# Designing a nanobody against a putative pre-16S rRNA nuclease

The target is a putative pre-16S rRNA nuclease from Candidatus Falkowbacteria, possibly a single domain of the protein.

Target sequence: MNILGLDWGKAKIGIALGSDETKIASPILILENNGEWLDRLKRIIVSEMIGIVVIGKPVSLKGDESMSHEFEYFVRQVKKLGKKIVFEDERLSTKLAQGLMRDFKKTKRAQDDDVAATVILQSYLDKL

The binder is a 112-residue nanobody, numbered sequentially along its chain rather than by an antibody scheme.

Starting sequence: EVQLVESGGGLVQAGGSLRLSCVASGIDFSDHAMAWYRQPPGNERDWVATIVSDLPQYADSVKGRFTVSRDNAKNTLYLQMNSLEPEDTATYYCWDVRRRIWGQGTLVTVSS

Structure prediction before any mutation:
């Protein structure tokens, strides 16, 4: 089964791809958080035959009601795509995050938002 | 057996163009996430471009000069490289993101 990881931000949405067969997450794309992101996400879900979408749950949204509302709106839009949604806590170990960042630095992959999505998805895959 | 085979590399003068191909066998990669990487002599592999569905993304160093595309009927991934510079000299590899499979590579040498 193919699985997406999503890292939501106000400006950008990071996307990672993995499977329950390999249990390895990889970064694939960053979407601008504009009026086109949902349609583009739908195309990725179809093309990769995604069965599960893992969404990183921000550490805390208390004290920023505007961000909490925007994140909830994002989740409602993703729910319209009809795939199972699982939430993961963004509080991943510093060692895991540093290891993945080091690996992506070696390949000069400079975009960090899909690295964050990769960490989120890898945390989910490690629990399977 | 799944294999990725790159071709189209060669010697080209600076400012020139090449088109690389990556043909897959043993799998159908239609619309799946595929990428191009390159390994300059004596260096690590660098990410060049990714395409998933019809959505490409590029490394900053190649934006505007390189175009990734695919032909699903031929099970072939392409990299069109324009305005080549000596710094683009590398072995170019295609990569199946989900399956984590590398091709054998094709050498591109850009002379001044």
């Amino acid at each position: 089964m193919n699985i997406l990881g999503l890292d939501w931000g106000k400006a950008k949405i990071g996307i990672a791809l993995g499977s329950d067969e390999t249990k390895i997450a990889s970064p694939i794309l960053i979407l601008e958080n504009n009026g086109e992101w949902l349609d583009r996400l739908k195309r990725i879900i179809v093309s990769e035959m995604i069965g599960i979408v893992v969404i990183g749950k921000p550490v805390s949204l208390k004290g920023d009601e505007s961000m909490s509302h925007e994140f909830e709106y994002f989740v409602r839009q993703v729910k319209k795509l009809g795939k199972k949604i699982v939430f993961e806590d963004e509080r991943l170990s510093t060692k895991l995050a540093q290891g993945l960042m080091r690996d992506f630095k070696k390949t000069k992959r400079a975009q960090d938002d899909d690295v964050a999505a990769t960490v989120i998805l890898q945390s989910y895959l490690d629990k399977l | 057996e799944v294999q990725l085979v790159e071709s189209g590399g060669g010697l080209v003068q600076a400012g020139g163009s090449l088109r690389l191909s990556c043909v897959a066998s043993g799998i159908d990669f239609s619309d799946h996430a595929m990428a191009w990487y390159r390994q300059p002599p004596g260096n690590e592999r660098d990410w060049v471009a990714t395409i998933v569905s019809d959505l490409p993304q590029y490394a900053d160093s190649v934006k505007g000069r390189f175009t990734v595309s695919r032909d699903n009927a031929k099970n072939t991934l392409y990299l069109q490289m324009n305005s080549l510079e000596p710094e683009d000299t590398a072995t170019y590899y295609c990569w199946d993101v989900r399956r984590r499979i590398w091709g054998q590579g094709t050498l591109v040498t850009v002379s001044s």

The site spans target strands (including L17, S26 and I28 to I30), a helical stretch (R40 to E48), a loop (E21 to I24) and the segment around T107.

Every structure and binding effect here, however plausible, is computed rather than measured. Each round alters the baseline, the best design so far, and is compared with it.

## Round 1: D54W + V97F

Binder D54 in CDR2 forms a salt bridge with target R43, and binder V97 in CDR3 rests on target I28. What happens when both become aromatic?

Prediction: The pair is predicted to diminish binding sharply, and no reliable complex emerges. Lost charge pairing or added bulk could be responsible.

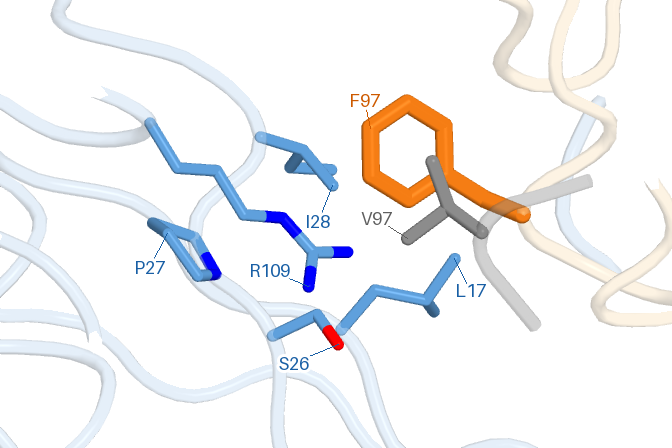
V97F near target L17, S26 and I28, with the old side chain gray, the new one orange and target residues blue. The close-ups each come from a single predicted structure, whose polar contacts are dashed; the text goes by what most predictions agree on, which may be fewer bonds.

## Round 2: S53R + Q57V

In CDR2, S53 grazes target R43 and S47, while Q57 lies against target L29 and hydrogen-bonds to the backbone of target I30. How do arginine and valine fare here?

Prediction: They are expected to diminish binding greatly, leaving the placement uncertain. Valine's side chain cannot hydrogen-bond, and arginine may repel target R43.

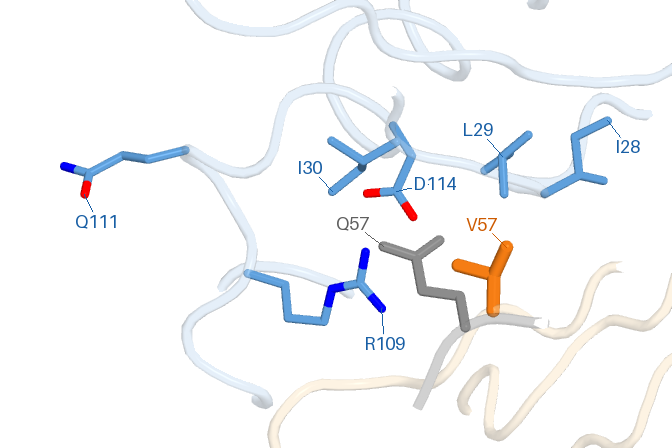
Q57V beside target I28, L29 and I30.

## Round 3: L55H + Y58K

Binder L55 nestles against target L29, R40 and I44, whereas Y58, also in CDR2, has no lasting contact. What do histidine and lysine bring?

Prediction: Modelled binding diminishes steeply, without a dependable pose. Histidine may suit this largely hydrophobic contact less than leucine, though Y58K could also contribute.

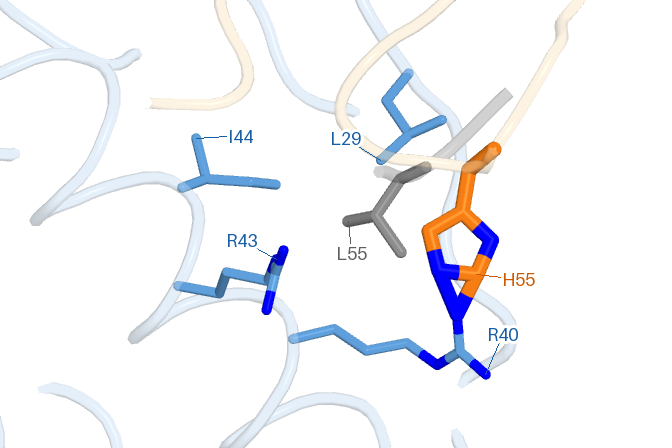
L55H among target L29, R40, R43 and I44.

## Round 4: V52I + R100K

V52 in CDR2 touches target I44. R100 in CDR3 leans on target I24 and hydrogen-bonds to target S26. What follows from two conservative substitutions?

Prediction: Together they are predicted to diminish binding severely. With no trustworthy structure, the cause stays unclear.

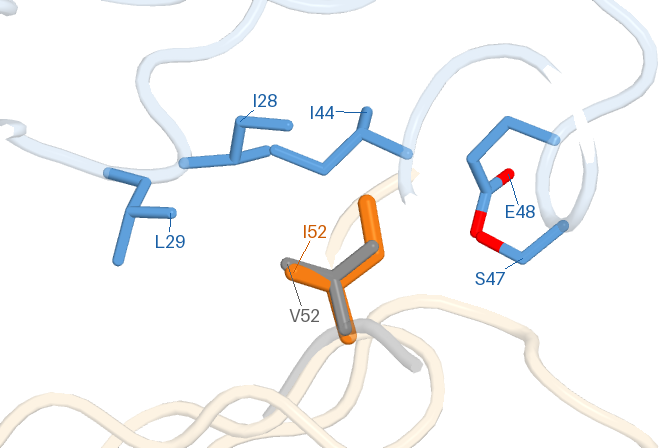
V52I near target I28, L29, I44 and E48.

## Round 5: A33H

A33 in CDR1 hydrogen-bonds through its backbone to target E48. What does an imidazole ring do here?

Prediction: This lone substitution is expected to diminish binding greatly, and the nanobody finds no convincing position. A backbone bond requires close approach, which probably leaves little room for a ring.

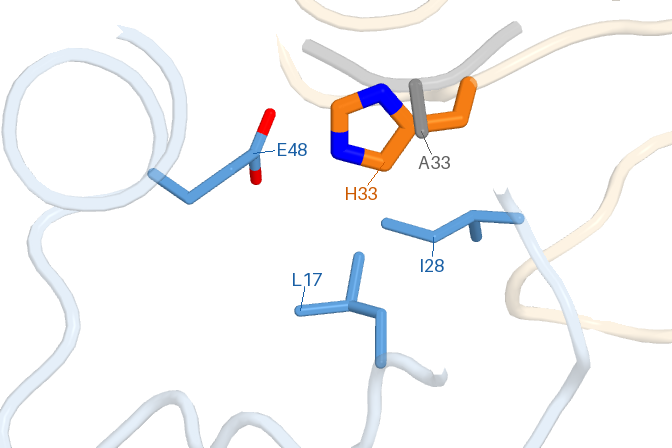
A33H near target L17, I28 and E48.

## Round 6: S30D + S53P + V97P + R100I

Binder S30 in CDR1 brushes target S47, and binder S53 brushes target R43 and S47. Binder V97 contacts target I28, while binder R100 meets target I24 and S26. How does changing all three loops play out?

Prediction: The set is predicted to diminish binding. Binder D30 has no stable contact, but P53 rests on target S47, P97 keeps target I28, and framework E44 reaches target K106. Binder I100 retains target I24 without the hydrogen bond to target S26, one possible cost among several.

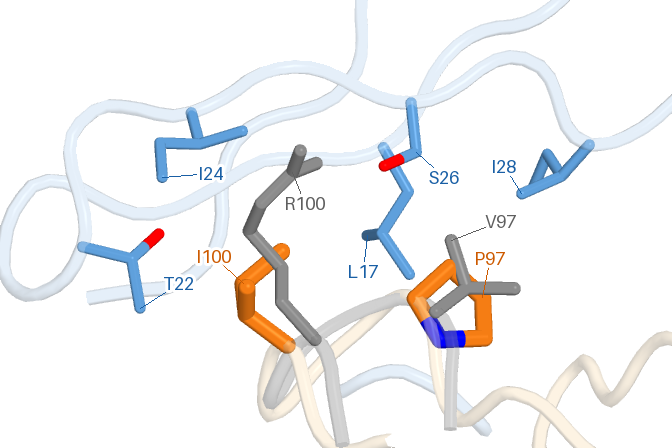
V97P + R100I with target I24, S26 and I28.

## Round 7: L55K + P56L

Binder L55 sits against target L29, R40 and I44, and its CDR2 neighbor P56 skims target L29. What comes of lysine followed by leucine?

Prediction: Computed binding diminishes heavily, with no credible arrangement. Lysine puts positive charge near target R40, and removing proline may loosen the loop.

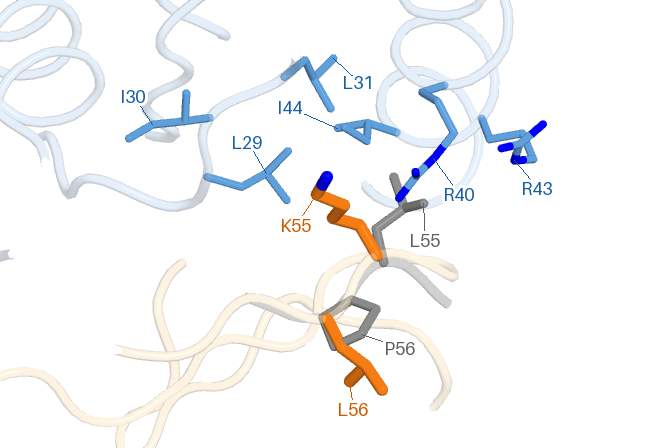
L55K + P56L near target L29, R40 and I44.

## Round 8: R100Q

Binder R100 touches target I24 and hydrogen-bonds to target S26. What changes with a shorter, neutral side chain?

Prediction: Glutamine is predicted to boost binding, and R100Q enters the baseline. It keeps both contacts, so they evidently need no charge. Binder R98 gains contact with target L17 and a salt bridge to target E48, which may explain the benefit, although binder L55 leaves target I44.

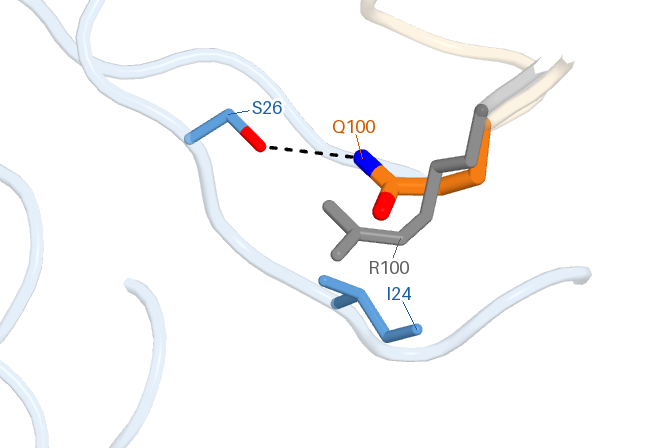
R100Q beside target I24 and S26.

## Round 9: R98F

R98 in CDR3 now touches target N2 and L17, hydrogen-bonds to that asparagine and pairs with target E48. How does phenylalanine compare?

Prediction: It is expected to diminish binding sharply. The ring lies against target N2 and S19, while binder H32 bonds to target E48 and binder L55 regains target I44. These contacts apparently cannot replace arginine's combination of reach, charge and hydrogen bonding.

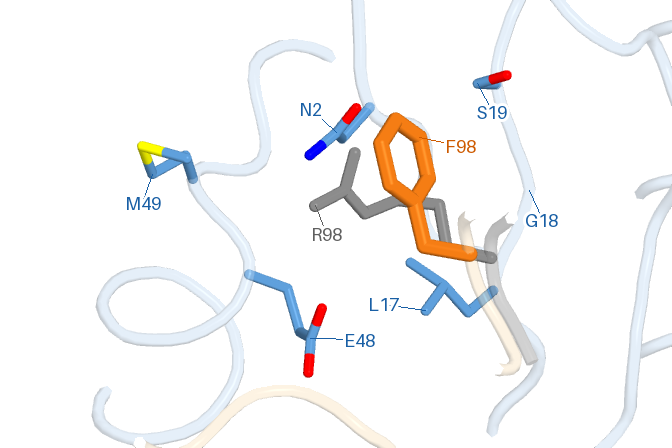
R98F among target N2, L17, S19 and E48.

## Round 10: L55R + V97I

Binder L55 contacts target L29 and R40, and binder V97 contacts target I28. What is the effect of lengthening both?

Prediction: The model has this pair diminishing binding. Binder I97 keeps target I28 and binder R55 keeps target L29, but the new arginine lies close to target R40, suggesting repulsion. A hydrogen bond from binder T50 to target R109 also disappears.

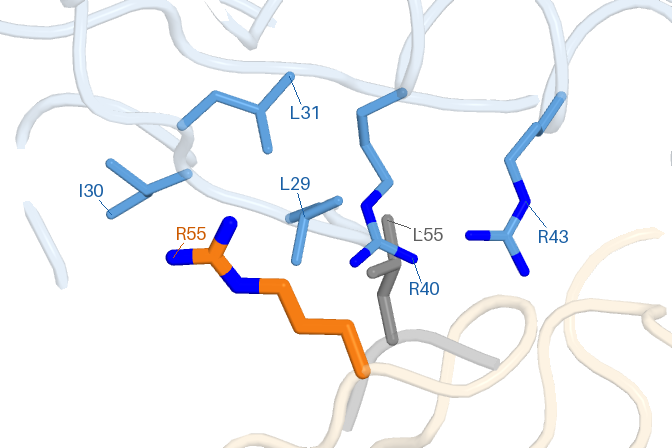
L55R near target L29, R40 and R43.

## Round 11: Q100S

Binder Q100 rests on target I24 and bonds to target S26. Where does a smaller polar residue leave the design?

Prediction: Serine is predicted to diminish binding greatly. It only grazes target I24 and loses the bond, probably because it is too short. Binder Y37 also leaves target T107, and binder T50 and R98 lose their hydrogen bonds to target R109 and N2.

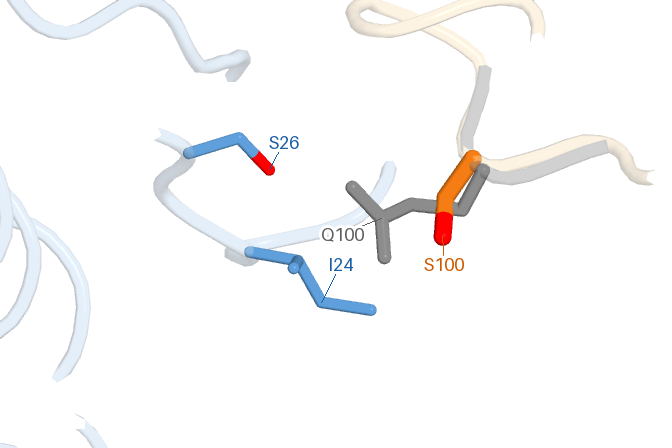
Q100S beside target I24 and S26.

## Round 12: D31T + S53R + L55D + W95Y

The backbone of D31 in CDR1 bonds to target S47, and binder L55 touches target L29 and R40. Binder S53 and W95 (CDR3) lightly brush target R43 and S26, respectively. What does this mixture do?

Prediction: Expected binding diminishes drastically, and no clear pose forms. Aspartate could complement target R40 but gives up leucine's hydrophobic surface. No single cause can be isolated.

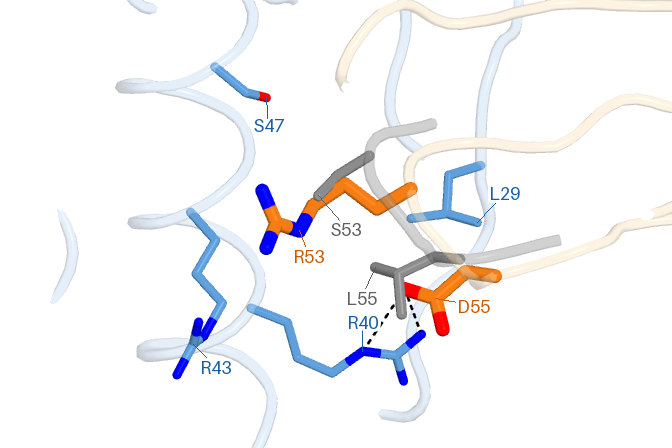
L55D + S53R near target L29, R40, R43 and S47.

## Round 13: T50L

T50 in CDR2 hydrogen-bonds to target R109. What happens without its hydroxyl group?

Prediction: Modelled binding is essentially unchanged, so the baseline keeps threonine. Leucine settles on target I28, and binder Q57 bonds to that residue's backbone. These gains may offset the lost links from binder T50 to target R109, framework D46 to target K108, and framework W47 to target T107.

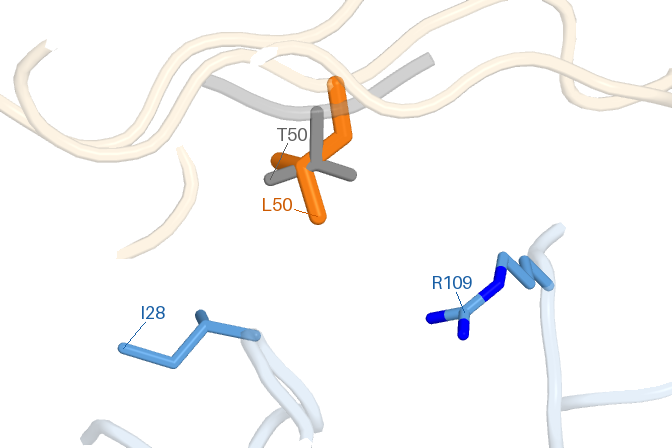
T50L with target I28 and R109.

## Round 14: Q57F + W95N

Binder Q57 touches target L29 and bonds to the backbone of target I30, while binder W95 skims target S26. What if one position gains a ring and the other loses its rings?

Prediction: The exchange is predicted to diminish binding severely. Binder F57 contacts target L29 and L31 without the hydrogen bond, and binder N95 has no persistent partner. The nanobody shifts and loses framework links to target T107 and K108, which probably adds to the cost.

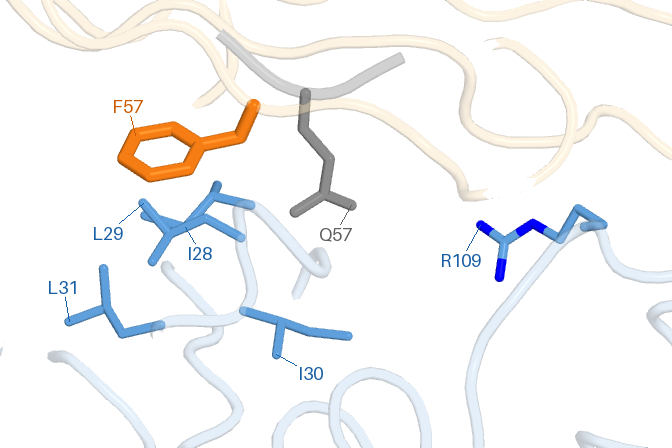
Q57F near target L29, I30 and L31.

## Round 15: T50P

Binder T50 still bonds to target R109. How does proline behave in its place?

Prediction: Proline is expected to diminish binding sharply, and it scarcely reaches target I28. Binder L55 trades target L29 for target R43 and I44, and the backbone bonds from binder D31 to target S47 and binder W47 to target T107 vanish. Since leucine is tolerated, backbone distortion is a likelier cause than the missing hydroxyl.

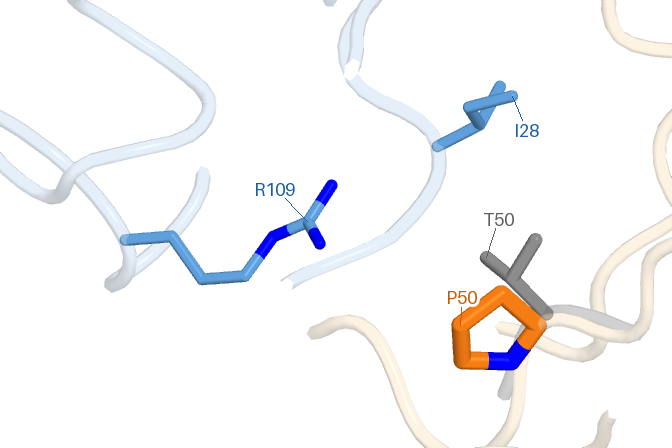
T50P with target I28 and R109.

## Round 16: Q57F

Binder Q57 meets target L29 and the backbone of target I30. What does phenylalanine do with W95 left in place?

Prediction: Alone, it too is predicted to diminish binding greatly. The ring touches target L29, L31, R40 and I44, but the nanobody moves and loses links to target T107 and R109. Glutamine's hydrogen bond probably helps set the orientation, which extra hydrophobic contact does not replace.

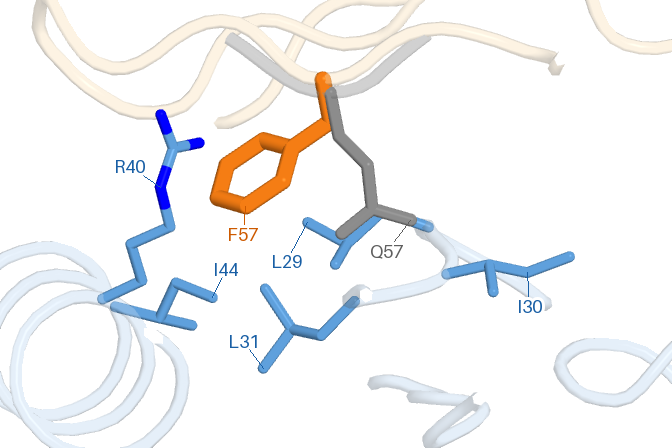
Q57F near target L29, L31, R40 and I44, with the old binder laid onto the new pose.

## Round 17: D31G + S53A

Binder D31 bonds through its backbone to target S47, and binder S53 just reaches target R43. What results from trimming both side chains?

Prediction: The pair is predicted to boost binding and joins the baseline. Binder G31 keeps the bond. Binder A53 and L55 now both rest on target R43 and I44, and the alanine's backbone bonds to that arginine. A closer fit to the helix may outweigh losing binder D54's salt bridge and binder T50's bond to target R109.

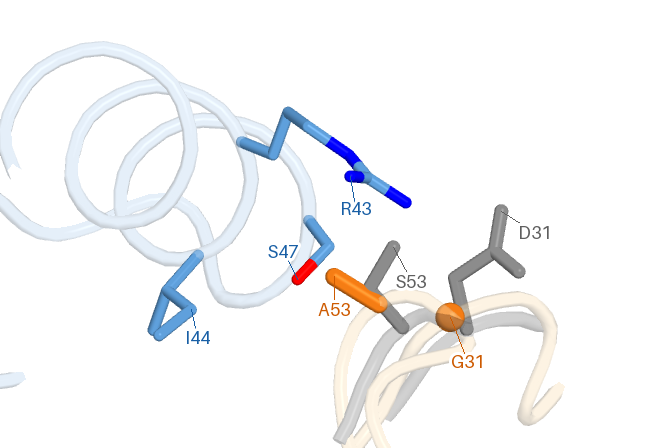
S53A + D31G along target R43, I44 and S47.

## Round 18: F29I + S30G + P56T + R99K

F29 in CDR1 has no consistent contact. Binder S30, P56 and R99 (CDR3) only graze target S47, L29 and T22, respectively. What do substitutions at these fringes do?

Prediction: Together they are expected to boost binding, and all are carried forward. Binder K99 forms a salt bridge with target E21, binder D54 regains its bridge to target R43, and binder V97 reaches target L17. The bond to target S47 passes from binder G31 to G30, while binder A53 loses its backbone bond and its contact with target I44. Binder I29 and T56 remain peripheral. The salt bridges may help, but no substitution can be credited alone.

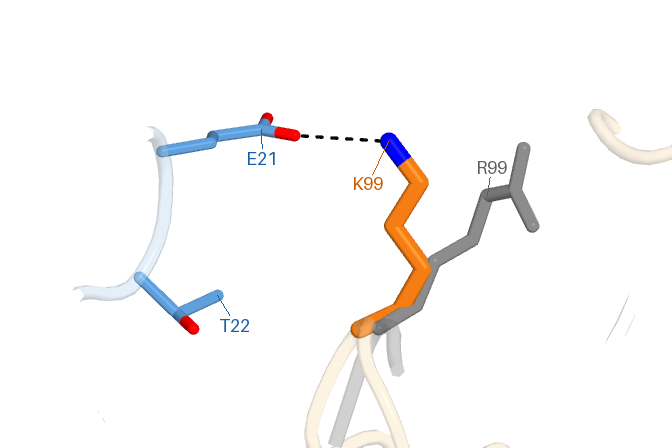
R99K beside target E21 and T22.

## The final design

The best design overall carries F29I + S30G + D31G + S53A + P56T + R99K + R100Q. It is predicted to bind far better than the start, with a confidently modelled interface.

Final sequence: EVQLVESGGGLVQAGGSLRLSCVASGIDIGGHAMAWYRQPPGNERDWVATIVADLTQYADSVKGRFTVSRDNAKNTLYLQMNSLEPEDTATYYCWDVRKQIWGQGTLVTVSS

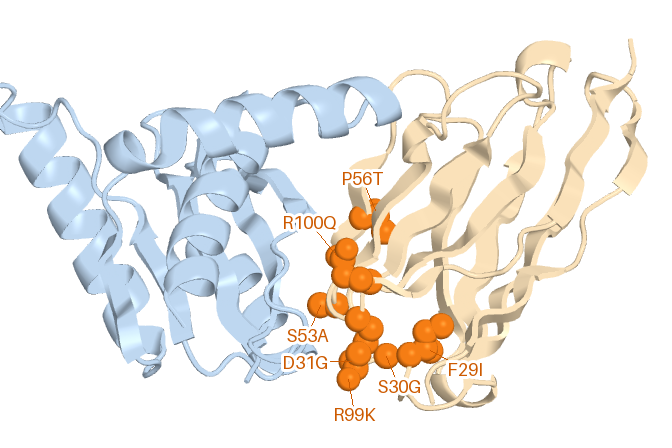
The final complex, with the target pale blue, the binder pale orange and side chains that differ from the start as orange spheres.

## What this target wants

The predictions favor compact hydrophobic residues, binder V52, L55 and V97, over the patch formed by target L17, I28, L29 and I44. Along the helix they favor small residues: alanine at binder 33 and, as parts of combined changes, glycine at 30 and 31 and alanine at 53.

Around this core, the favored polar residues have the reach to meet specific partners. Binder Q57 bonds to the backbone of target I30, and binder Q100 to target S26. Binder R98, K99 and D54 pair with target E48, E21 and R43, respectively. Framework Y37, D46 and W47 cover target T107 to R109, and binder position 50 accepts threonine or leucine.

The predictions argue against histidine at binder 33, proline at 50, phenylalanine at 57 or 98, and serine at 100. Polar or charged residues at 55 and arginine at 53 also look unfavorable, though they appear only alongside other substitutions.